# Designing a minibinder for a dehydrogenase NAD-binding domain

This site poses two chemical problems. Its hydrophobic side chains need nonpolar partners of matching shape, while an exposed strand edge needs backbone hydrogen bonds. The target is a 3-hydroxyacyl-CoA dehydrogenase NAD binding domain-containing protein from Rotaria sordida, possibly just one domain of it, and the binder has 82 residues.

Target sequence: MATSSIANKMNSSLGRTIKTVTVIGGGLMGSGIAQVAAETNHQVIIVDQKQEFLDKSLNIIQTSLKRIIKKKFEQDQQGGEKYFNDVKNRIKTTTNVNDAVQSTDIVIEAIIENLETKQKLFKQIDQVAPKYIY

Starting binder: MFELLRAIAEHAVREGIEEELKKIKMFMRTDDFDIVAMIESVRREGDRYIATVSIYIRPKGSDEWEKITVKLPFKPAPPEAQ

In silico complex, binder last:
């Protein structure tokens, strides 16, 4: 009986709709994840140490979006512009990890390109992220 | 969460970076649980790909994690030019 109630809560938690996604790390992989999440109707916050890394991440995403739109909206220029702006407007950036992780639905760690700063970010993330035992 | 995991795996296959998936951890907190998800691997089976996902879940306040393994089949979209 108690197991059945716990299993229902687990299924509900795993099936929860994700609306807001925080990506830790604006490198190549993090930029790709952020773009895919924004293209699939998630609100996205990209976090990195410096604004210059975030600006580069946004440029990577926008360049990729322009290529996709050129192919996907070949005969629909207004639709392409709307798609670009809609995806772009779903993406925000910040250098403040605490602001980004407190009210987000899911946090994705993609900071392998910035290995040296990973230890600093982990200290702040540990307040909201579960500890991994396995 | 599974929709997002599938989309990320699909992206990695399209870009040829499946091995980078092992370096990504996804963290989610709900009212009742802490959840960590990782894409362990992506394997081709016929005309589909299968993502193997490890999900670690614990009740809040517990130090004990339960592991669940999930297989997510997907077929990556072809490039628009094809």
């Amino acid at each position: 009986m108690a197991t059945s109630s716990i299993a229902n809560k687990m299924n509900s938690s795993l099936g929860r709709t994700i609306k807001t996604v925080t990506v830790i790390g604006g490198g190549l992989m993090g930029s790709g994840i952020a773009q895919v999440a924004a293209e699939t109707n998630h609100q996205v916050i990209i976090v990195d140490q410096k604004q210059e890394f975030l600006d580069k991440s946004l440029n990577i995403i926008q360049t990729s979006l322009k290529r996709i739109i050129k192919k996907k909206f070949e005969q629909d220029q207004q639709g392409g512009e709307k798609y670009f702006n809609d995806v772009k407007n779903r993406i925000k950036t910040t250098t403040n990890v605490n602001d980004a992780v407190q009210s987000t639905d899911i946090v994705i760690e993609a900071i392998i390109e910035n290995l040296e700063t990973k230890q600093k970010l982990f200290k702040q993330i540990d307040q909201v992220a579960p500890k991994y035992i396995y | 969460m599974f929709e997002l995991l599938r989309a990320i795996a699909e992206h990695a296959v399209r870009e040829g970076i499946e091995e980078e998936l092992k370096k990504i951890k996804m963290f989610m907190r709900t009212d009742d649980f802490d959840i960590v998800a990782m894409i362990e691997s992506v394997r081709r089976e016929g005309d589909r790909y299968i993502a193997t996902v490890s999900i670690y879940i614990r009740p809040k306040g517990s130090d004990e994690w339960e592991k669940i393994t999930v297989k997510l089949p997907f077929k990556p979209a072809p490039p628009e030019a094809q």

All structures and outcomes here come from comparing computer-predicted interfaces, and none is measured. Each variant is made from the best design so far, called the parent, and is compared with it. Replacements are always in the binder.

## The two faces of the binder's sheet

What follows from replacing isoleucine 35 to serine and aspartate 63 to methionine?

Prediction: The variant underperforms in silico. Ile35, on the second strand, rests against target Ser13 and Leu14, whereas serine holds no steady contact. Binder Thr30 also loses its hydrogen bond to Ser13. Loop position 63 makes no lasting contact either way, so lost nonpolar packing at 35 is the likelier cause.

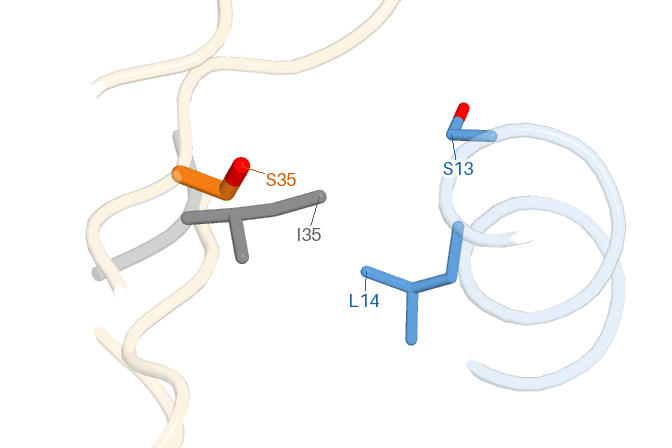
Isoleucine 35 to serine near target Ser13 and Leu14, with the old side chain gray, the new one orange and target residues blue. Each close-up shows one of several predicted models, with close polar atoms joined by dashes; only those that persist from model to model count as bonds in the text.

How do aspartate 34 to tryptophan and isoleucine 55 to tryptophan fare together?

Prediction: In silico, the pair underperforms. Trp34 gains a contact with target Val128, while position 55, on the third strand, trades target Leu14 for Met10. The Thr30 hydrogen bond disappears again. The large rings may disturb the fit, though their effects cannot be separated.

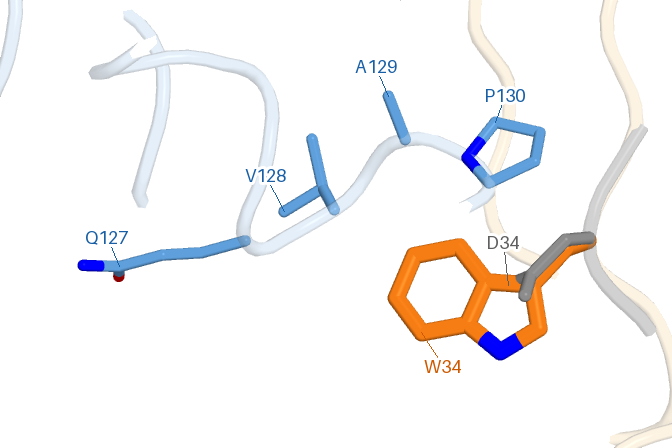
Aspartate 34 to tryptophan beside target Val128 and Pro130.

What does arginine 29 to threonine do?

Prediction: The variant ties with the parent. This first-strand position keeps its backbone hydrogen bond to target Arg16 and exchanges Val128 for Ile133. The long, charged side chain appears dispensable.

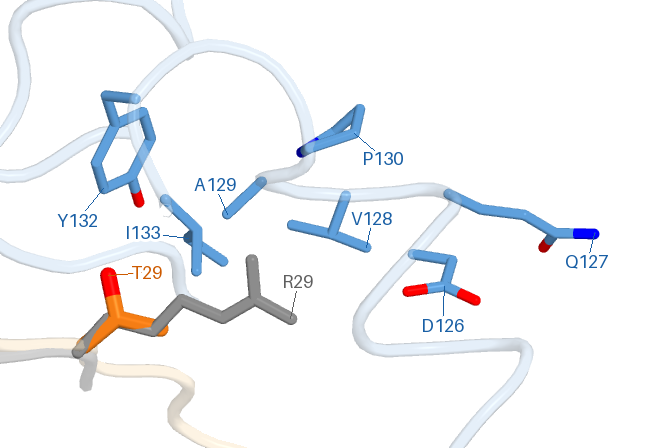
Arginine 29 to threonine near target Val128 and Ile133.

What about isoleucine 35 to tyrosine?

Prediction: It underperforms the parent in silico. Tyrosine preserves the contacts with target Ser13 and Leu14 and adds a hydrogen bond to Ser13. However, binder Thr30 and Arg29 lose their bonds to Ser13 and Arg16, so the new bond may come at its neighbors' expense.

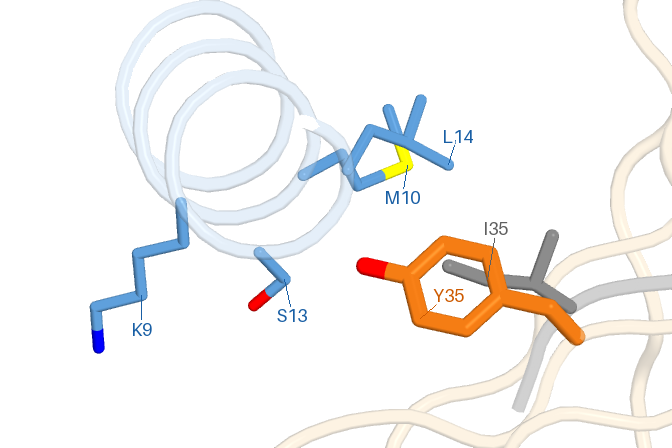
Isoleucine 35 to tyrosine beside target Ser13 and Leu14.

## The first helix and the tail

What is the effect of histidine 11 to tryptophan?

Prediction: The variant outperforms in silico and becomes the parent. His11, in the first helix, lies against target Gly32 and Val36. Tryptophan keeps both and also reaches Met29. Glycine has no side chain, which plausibly leaves room for a broad ring to lie against the target helix.

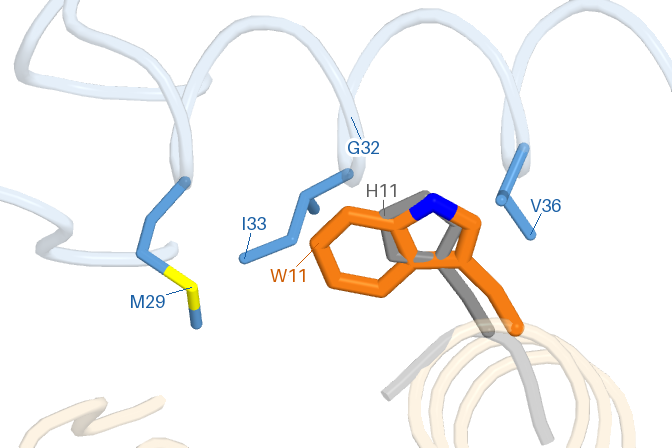
Histidine 11 to tryptophan over target Met29, Gly32 and Val36.

How does alanine 81 to aspartate compare?

Prediction: There is no appreciable change, and the parent stays. Ala81, in the tail, has no steady partner, and aspartate only grazes target Lys71. Opposite charges probably offer little when they meet so loosely.

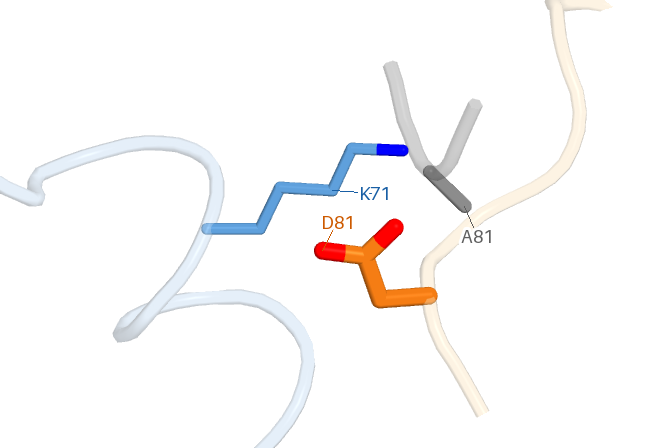
Aspartate replacing alanine 81 near target Lys71.

## The strands and their loops

What comes of phenylalanine 27 to asparagine with arginine 29 to tryptophan?

Prediction: The variant matches the parent. Asn27 keeps the backbone pairing with target Val107 but swaps nonpolar packing for hydrogen bonds to Glu109 and the Val107 backbone. Position 29 leaves Arg16, Tyr132 and Ile133 to cover target Val107 and Ile125. One ring may be standing in for the other.

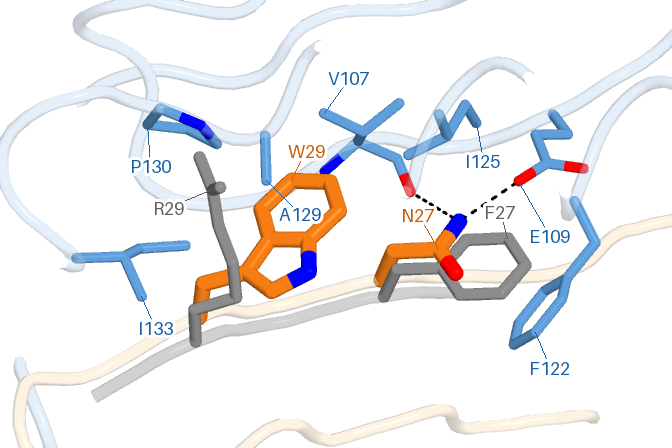
Phenylalanine 27 to asparagine and arginine 29 to tryptophan around target Val107, Glu109 and Ile125.

What happens with isoleucine 68 to threonine?

Prediction: The result is essentially unchanged. Ile68, on the fourth strand, merely brushes target Met10, so losing that contact seems to cost little.

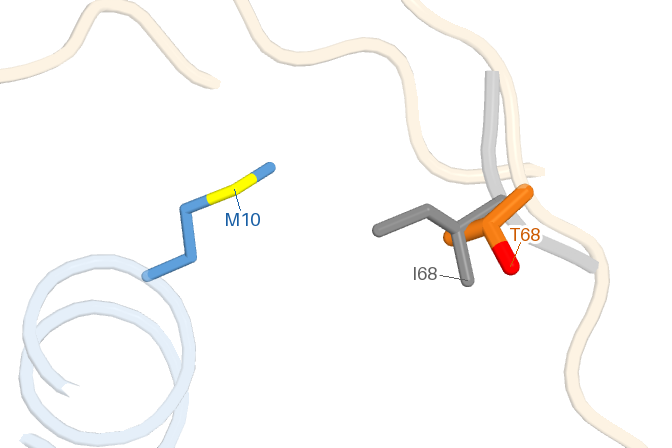
Isoleucine 68 to threonine near target Met10.

How do aspartate 32 to tryptophan and isoleucine 35 to phenylalanine perform?

Prediction: They draw level with the parent and are not kept. Trp32 turns a glancing loop contact with target Lys9 into a firmer one, and Phe35 adds target Met10 and Ser13 to Leu14. Position 35 may tolerate a ring without tyrosine's hydroxyl, although Trp32 could be masking a cost.

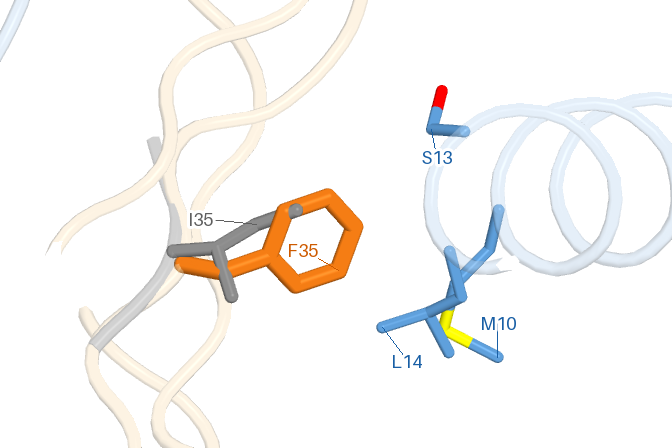
Isoleucine 35 to phenylalanine beside target Met10, Ser13 and Leu14.

What results from alanine 7 to asparagine plus methionine 28 to arginine?

Prediction: This variant outperforms in silico, and both replacements join Trp11 in the new parent. Position 7 skims target Val36 and Thr40 before and after. Arg28 keeps methionine's contact with target Ile18, lies along Arg16 and hydrogen-bonds to its backbone, while binder Arg29 lets go of Arg16. Arginine's nonpolar stem and polar tip seem suited to this loop, but neither replacement is tested alone.

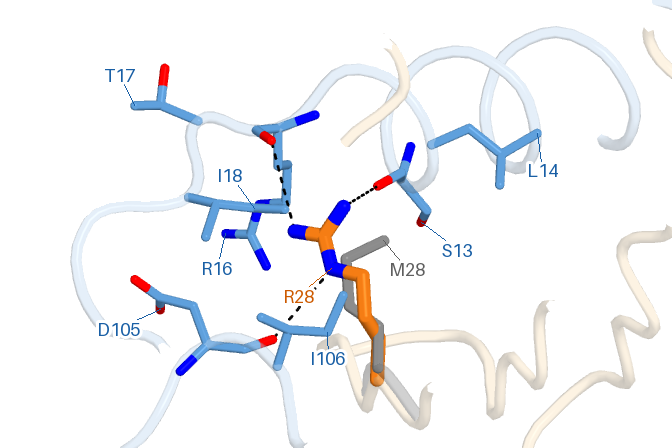
Methionine 28 to arginine beside target Arg16 and Ile18.

Where do arginine 29 to valine and isoleucine 68 to tryptophan leave the design?

Prediction: It underperforms by a wide margin in silico. Arg29 now bonds to the backbone of target Val128. Valine instead pairs with the Asp105 backbone and touches Thr104, Asp105 and Tyr132. Trp68 settles on target Met10, which isoleucine only brushed, and Thr30 loses its bond to Ser13. Both positions accepted other replacements earlier, and the contacts do not explain so large a drop.

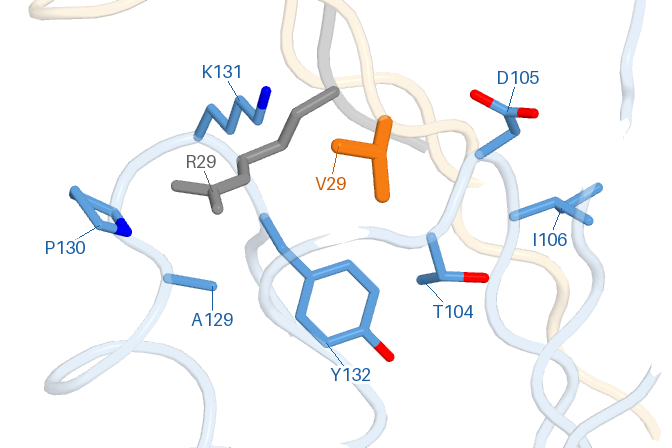
Arginine 29 to valine near target Thr104, Asp105 and Tyr132.

## The helical patch and the strand edge

What do tryptophan 11 to methionine and isoleucine 55 to methionine bring?

Prediction: The variant underperforms in silico. Met11 keeps target Gly32 and Val36 but exchanges Met29 for Ile33, while Met55 retains Leu14. A flexible chain may cover the helix less well than a flat ring, though Met55 could contribute.

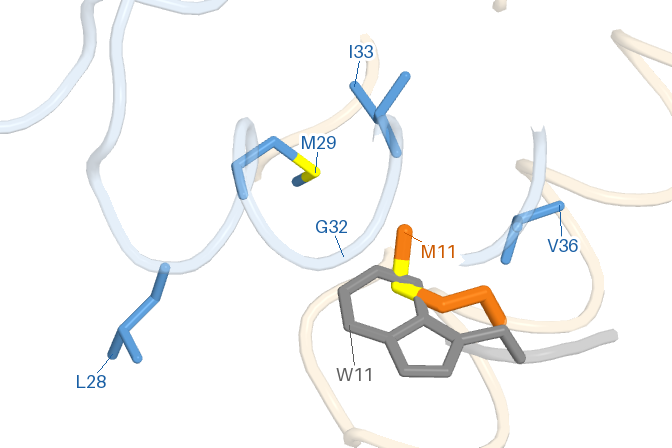
Tryptophan 11 to methionine near target Met29, Gly32, Ile33 and Val36.

What is the outcome of methionine 26 to phenylalanine?

Prediction: The two designs are on a par, so Met26 stays. Both side chains sit on target Ile106 and Ile108, suggesting that either nonpolar shape serves.

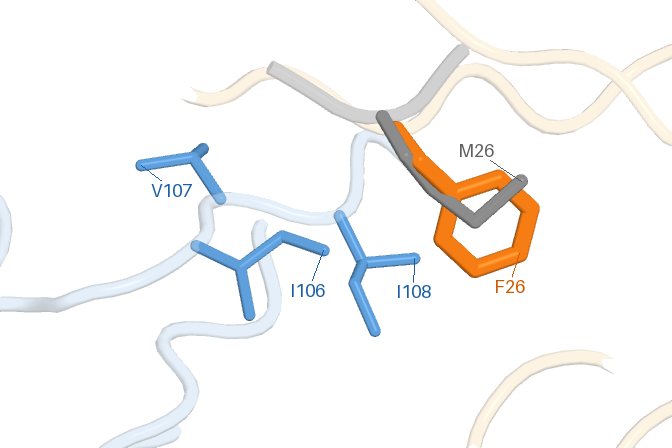
Methionine 26 to phenylalanine against target Ile106 and Ile108.

How about lysine 25 to serine with phenylalanine 27 to tryptophan?

Prediction: The combination underperforms in silico. Both backbone pairings survive, and Ser25 adds a hydrogen bond to target Glu109. Trp27 keeps target Val107 but moves from Phe122 to Ile125 and Ala129, while binder Thr30 loses Ser13. The larger ring may shift the sheet, or the lysine's charge may be missed.

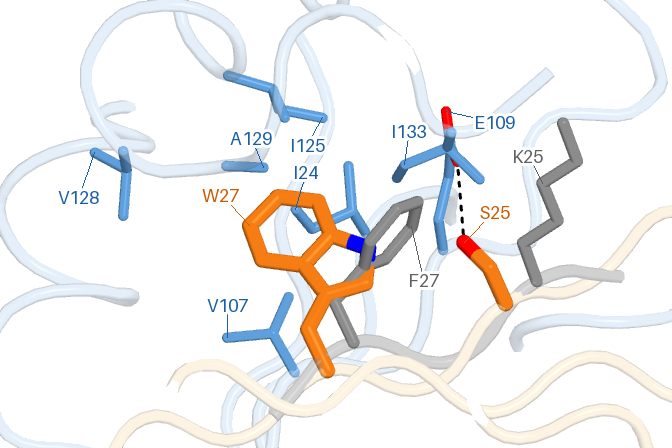
Lysine 25 to serine and phenylalanine 27 to tryptophan near target Val107, Glu109 and Ile125.

What follows isoleucine 8 to methionine and tryptophan 11 to leucine?

Prediction: In silico, this variant underperforms heavily. Met8 keeps target Ile33 and adds Ile108. Leu11 holds Gly32 and Val36 and gains Ile33, but both it and binder Glu20 lose Met29. Removing the ring is again a plausible cause, although Met8 may share responsibility.

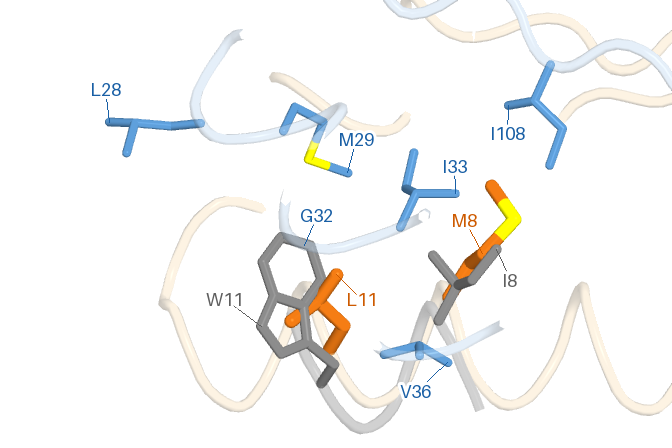
Isoleucine 8 to methionine and tryptophan 11 to leucine near target Met29, Ile33 and Ile108.

What do leucine 4 to tyrosine and tryptophan 11 to asparagine do?

Prediction: The design underperforms severely in silico. In the parent, Leu4 meets target Ala37 and Trp11 spans Met29, Gly32 and Val36. The variant cannot be placed reliably, so its contacts are unknown. Crowding at 4 and lost nonpolar surface at 11 are both possible.

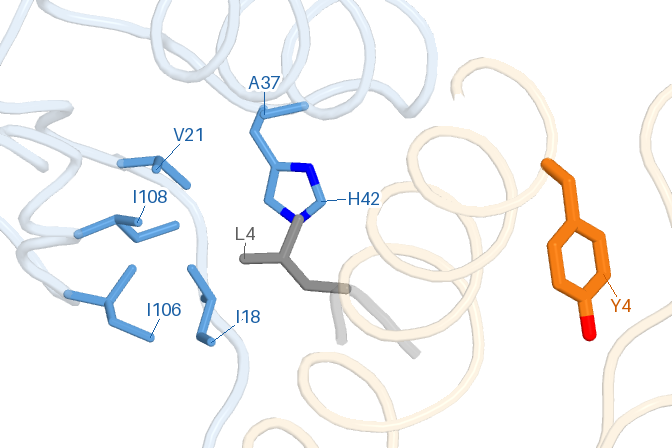
Leucine 4 to tyrosine, laid onto the parent's pose, near target Val21, Ala37 and Ile106.

How does phenylalanine 27 to leucine fare?

Prediction: Leucine underperforms in silico. Backbone pairing with target Val107 persists, but the side chain leaves Val107 and Phe122 for Pro130. Covering Val107 may matter, since Trp29 took on that role in the tolerated Asn27 variant.

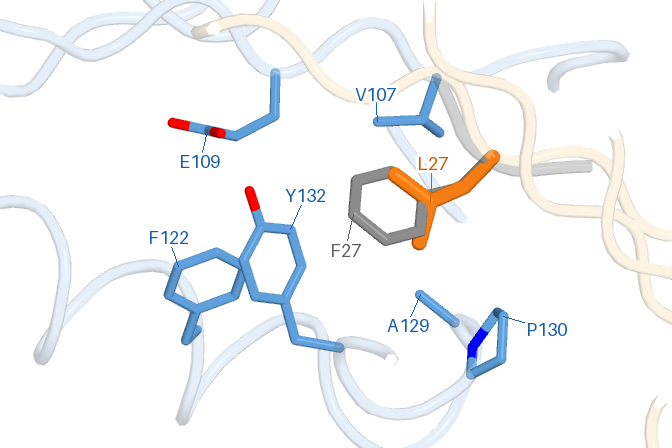
Phenylalanine 27 to leucine near target Val107, Phe122 and Pro130.

## Along the target's helices

What is the effect of phenylalanine 33 to leucine?

Prediction: The replacement underperforms in silico. Phe33, on the second strand, spans target Lys9, Met10 and Ser13. Leucine misses Ser13, so the ring's extra reach probably helps.

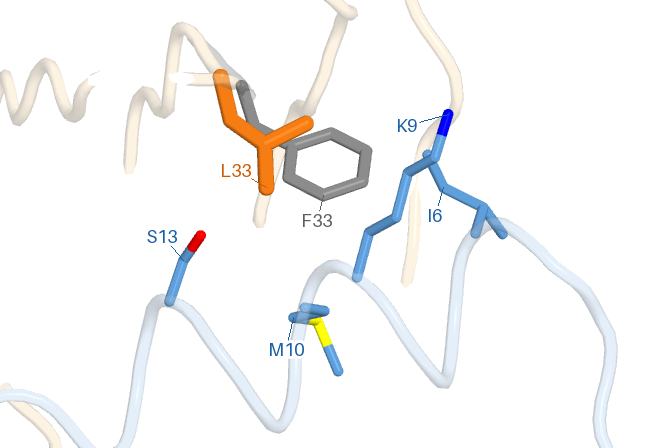
Phenylalanine 33 to leucine beside target Lys9, Met10 and Ser13.

What does asparagine 7 to arginine bring?

Prediction: The variant underperforms the parent in silico. Arginine leans on target Thr40, where asparagine only skims Val36 and Thr40. Elsewhere, binder Lys25 comes close to target Lys118. Repulsion there may contribute, but the local contacts offer no clear explanation.

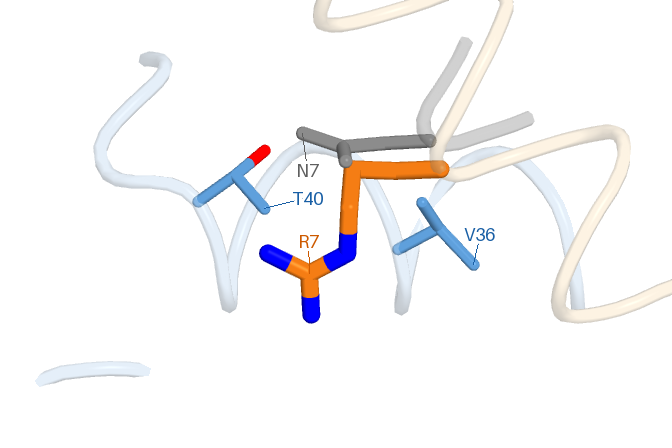
Asparagine 7 to arginine near target Val36 and Thr40.

## What this target wants

The best design carries histidine 11 to tryptophan, alanine 7 to asparagine and methionine 28 to arginine. It far outperforms the start in silico, with a confidently predicted interface.

Best design: MFELLRNIAEWAVREGIEEELKKIKMFRRTDDFDIVAMIESVRREGDRYIATVSIYIRPKGSDEWEKITVKLPFKPAPPEAQ

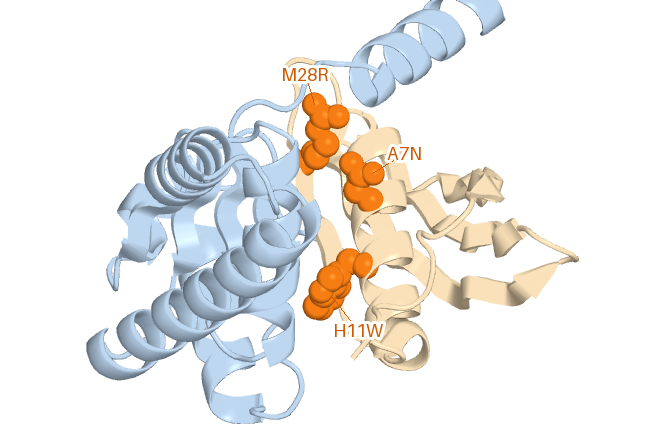
The final complex, with the target pale blue, the binder pale orange and side chains that differ from the start as orange spheres.

The predictions favor a broad ring at binder position 11, spanning target Met29, Gly32 and Val36. Tryptophan here is the only gain traced to a single replacement. Leu4 and Ile8 extend this nonpolar patch.

Along the strand edge, the favored design pairs the backbones of binder positions 25 and 27 with target Glu109 and Val107. Position 26 takes methionine or phenylalanine, and Phe27 covers target Val107 and Phe122. Arg28, introduced with Asn7, reaches the backbone of target Arg16.

Against the target's first helix, the predictions favor phenylalanine at 33 and nonpolar side chains at 35 and 55, with the hydrogen bond from Thr30 to target Ser13 intact.

They argue against smaller side chains at 11, leucine at 27 or 33, hydroxyl-bearing residues at 35 and arginine at 7. Added bulk or a new hydrogen bond brings no predicted benefit in several variants where existing contacts are lost.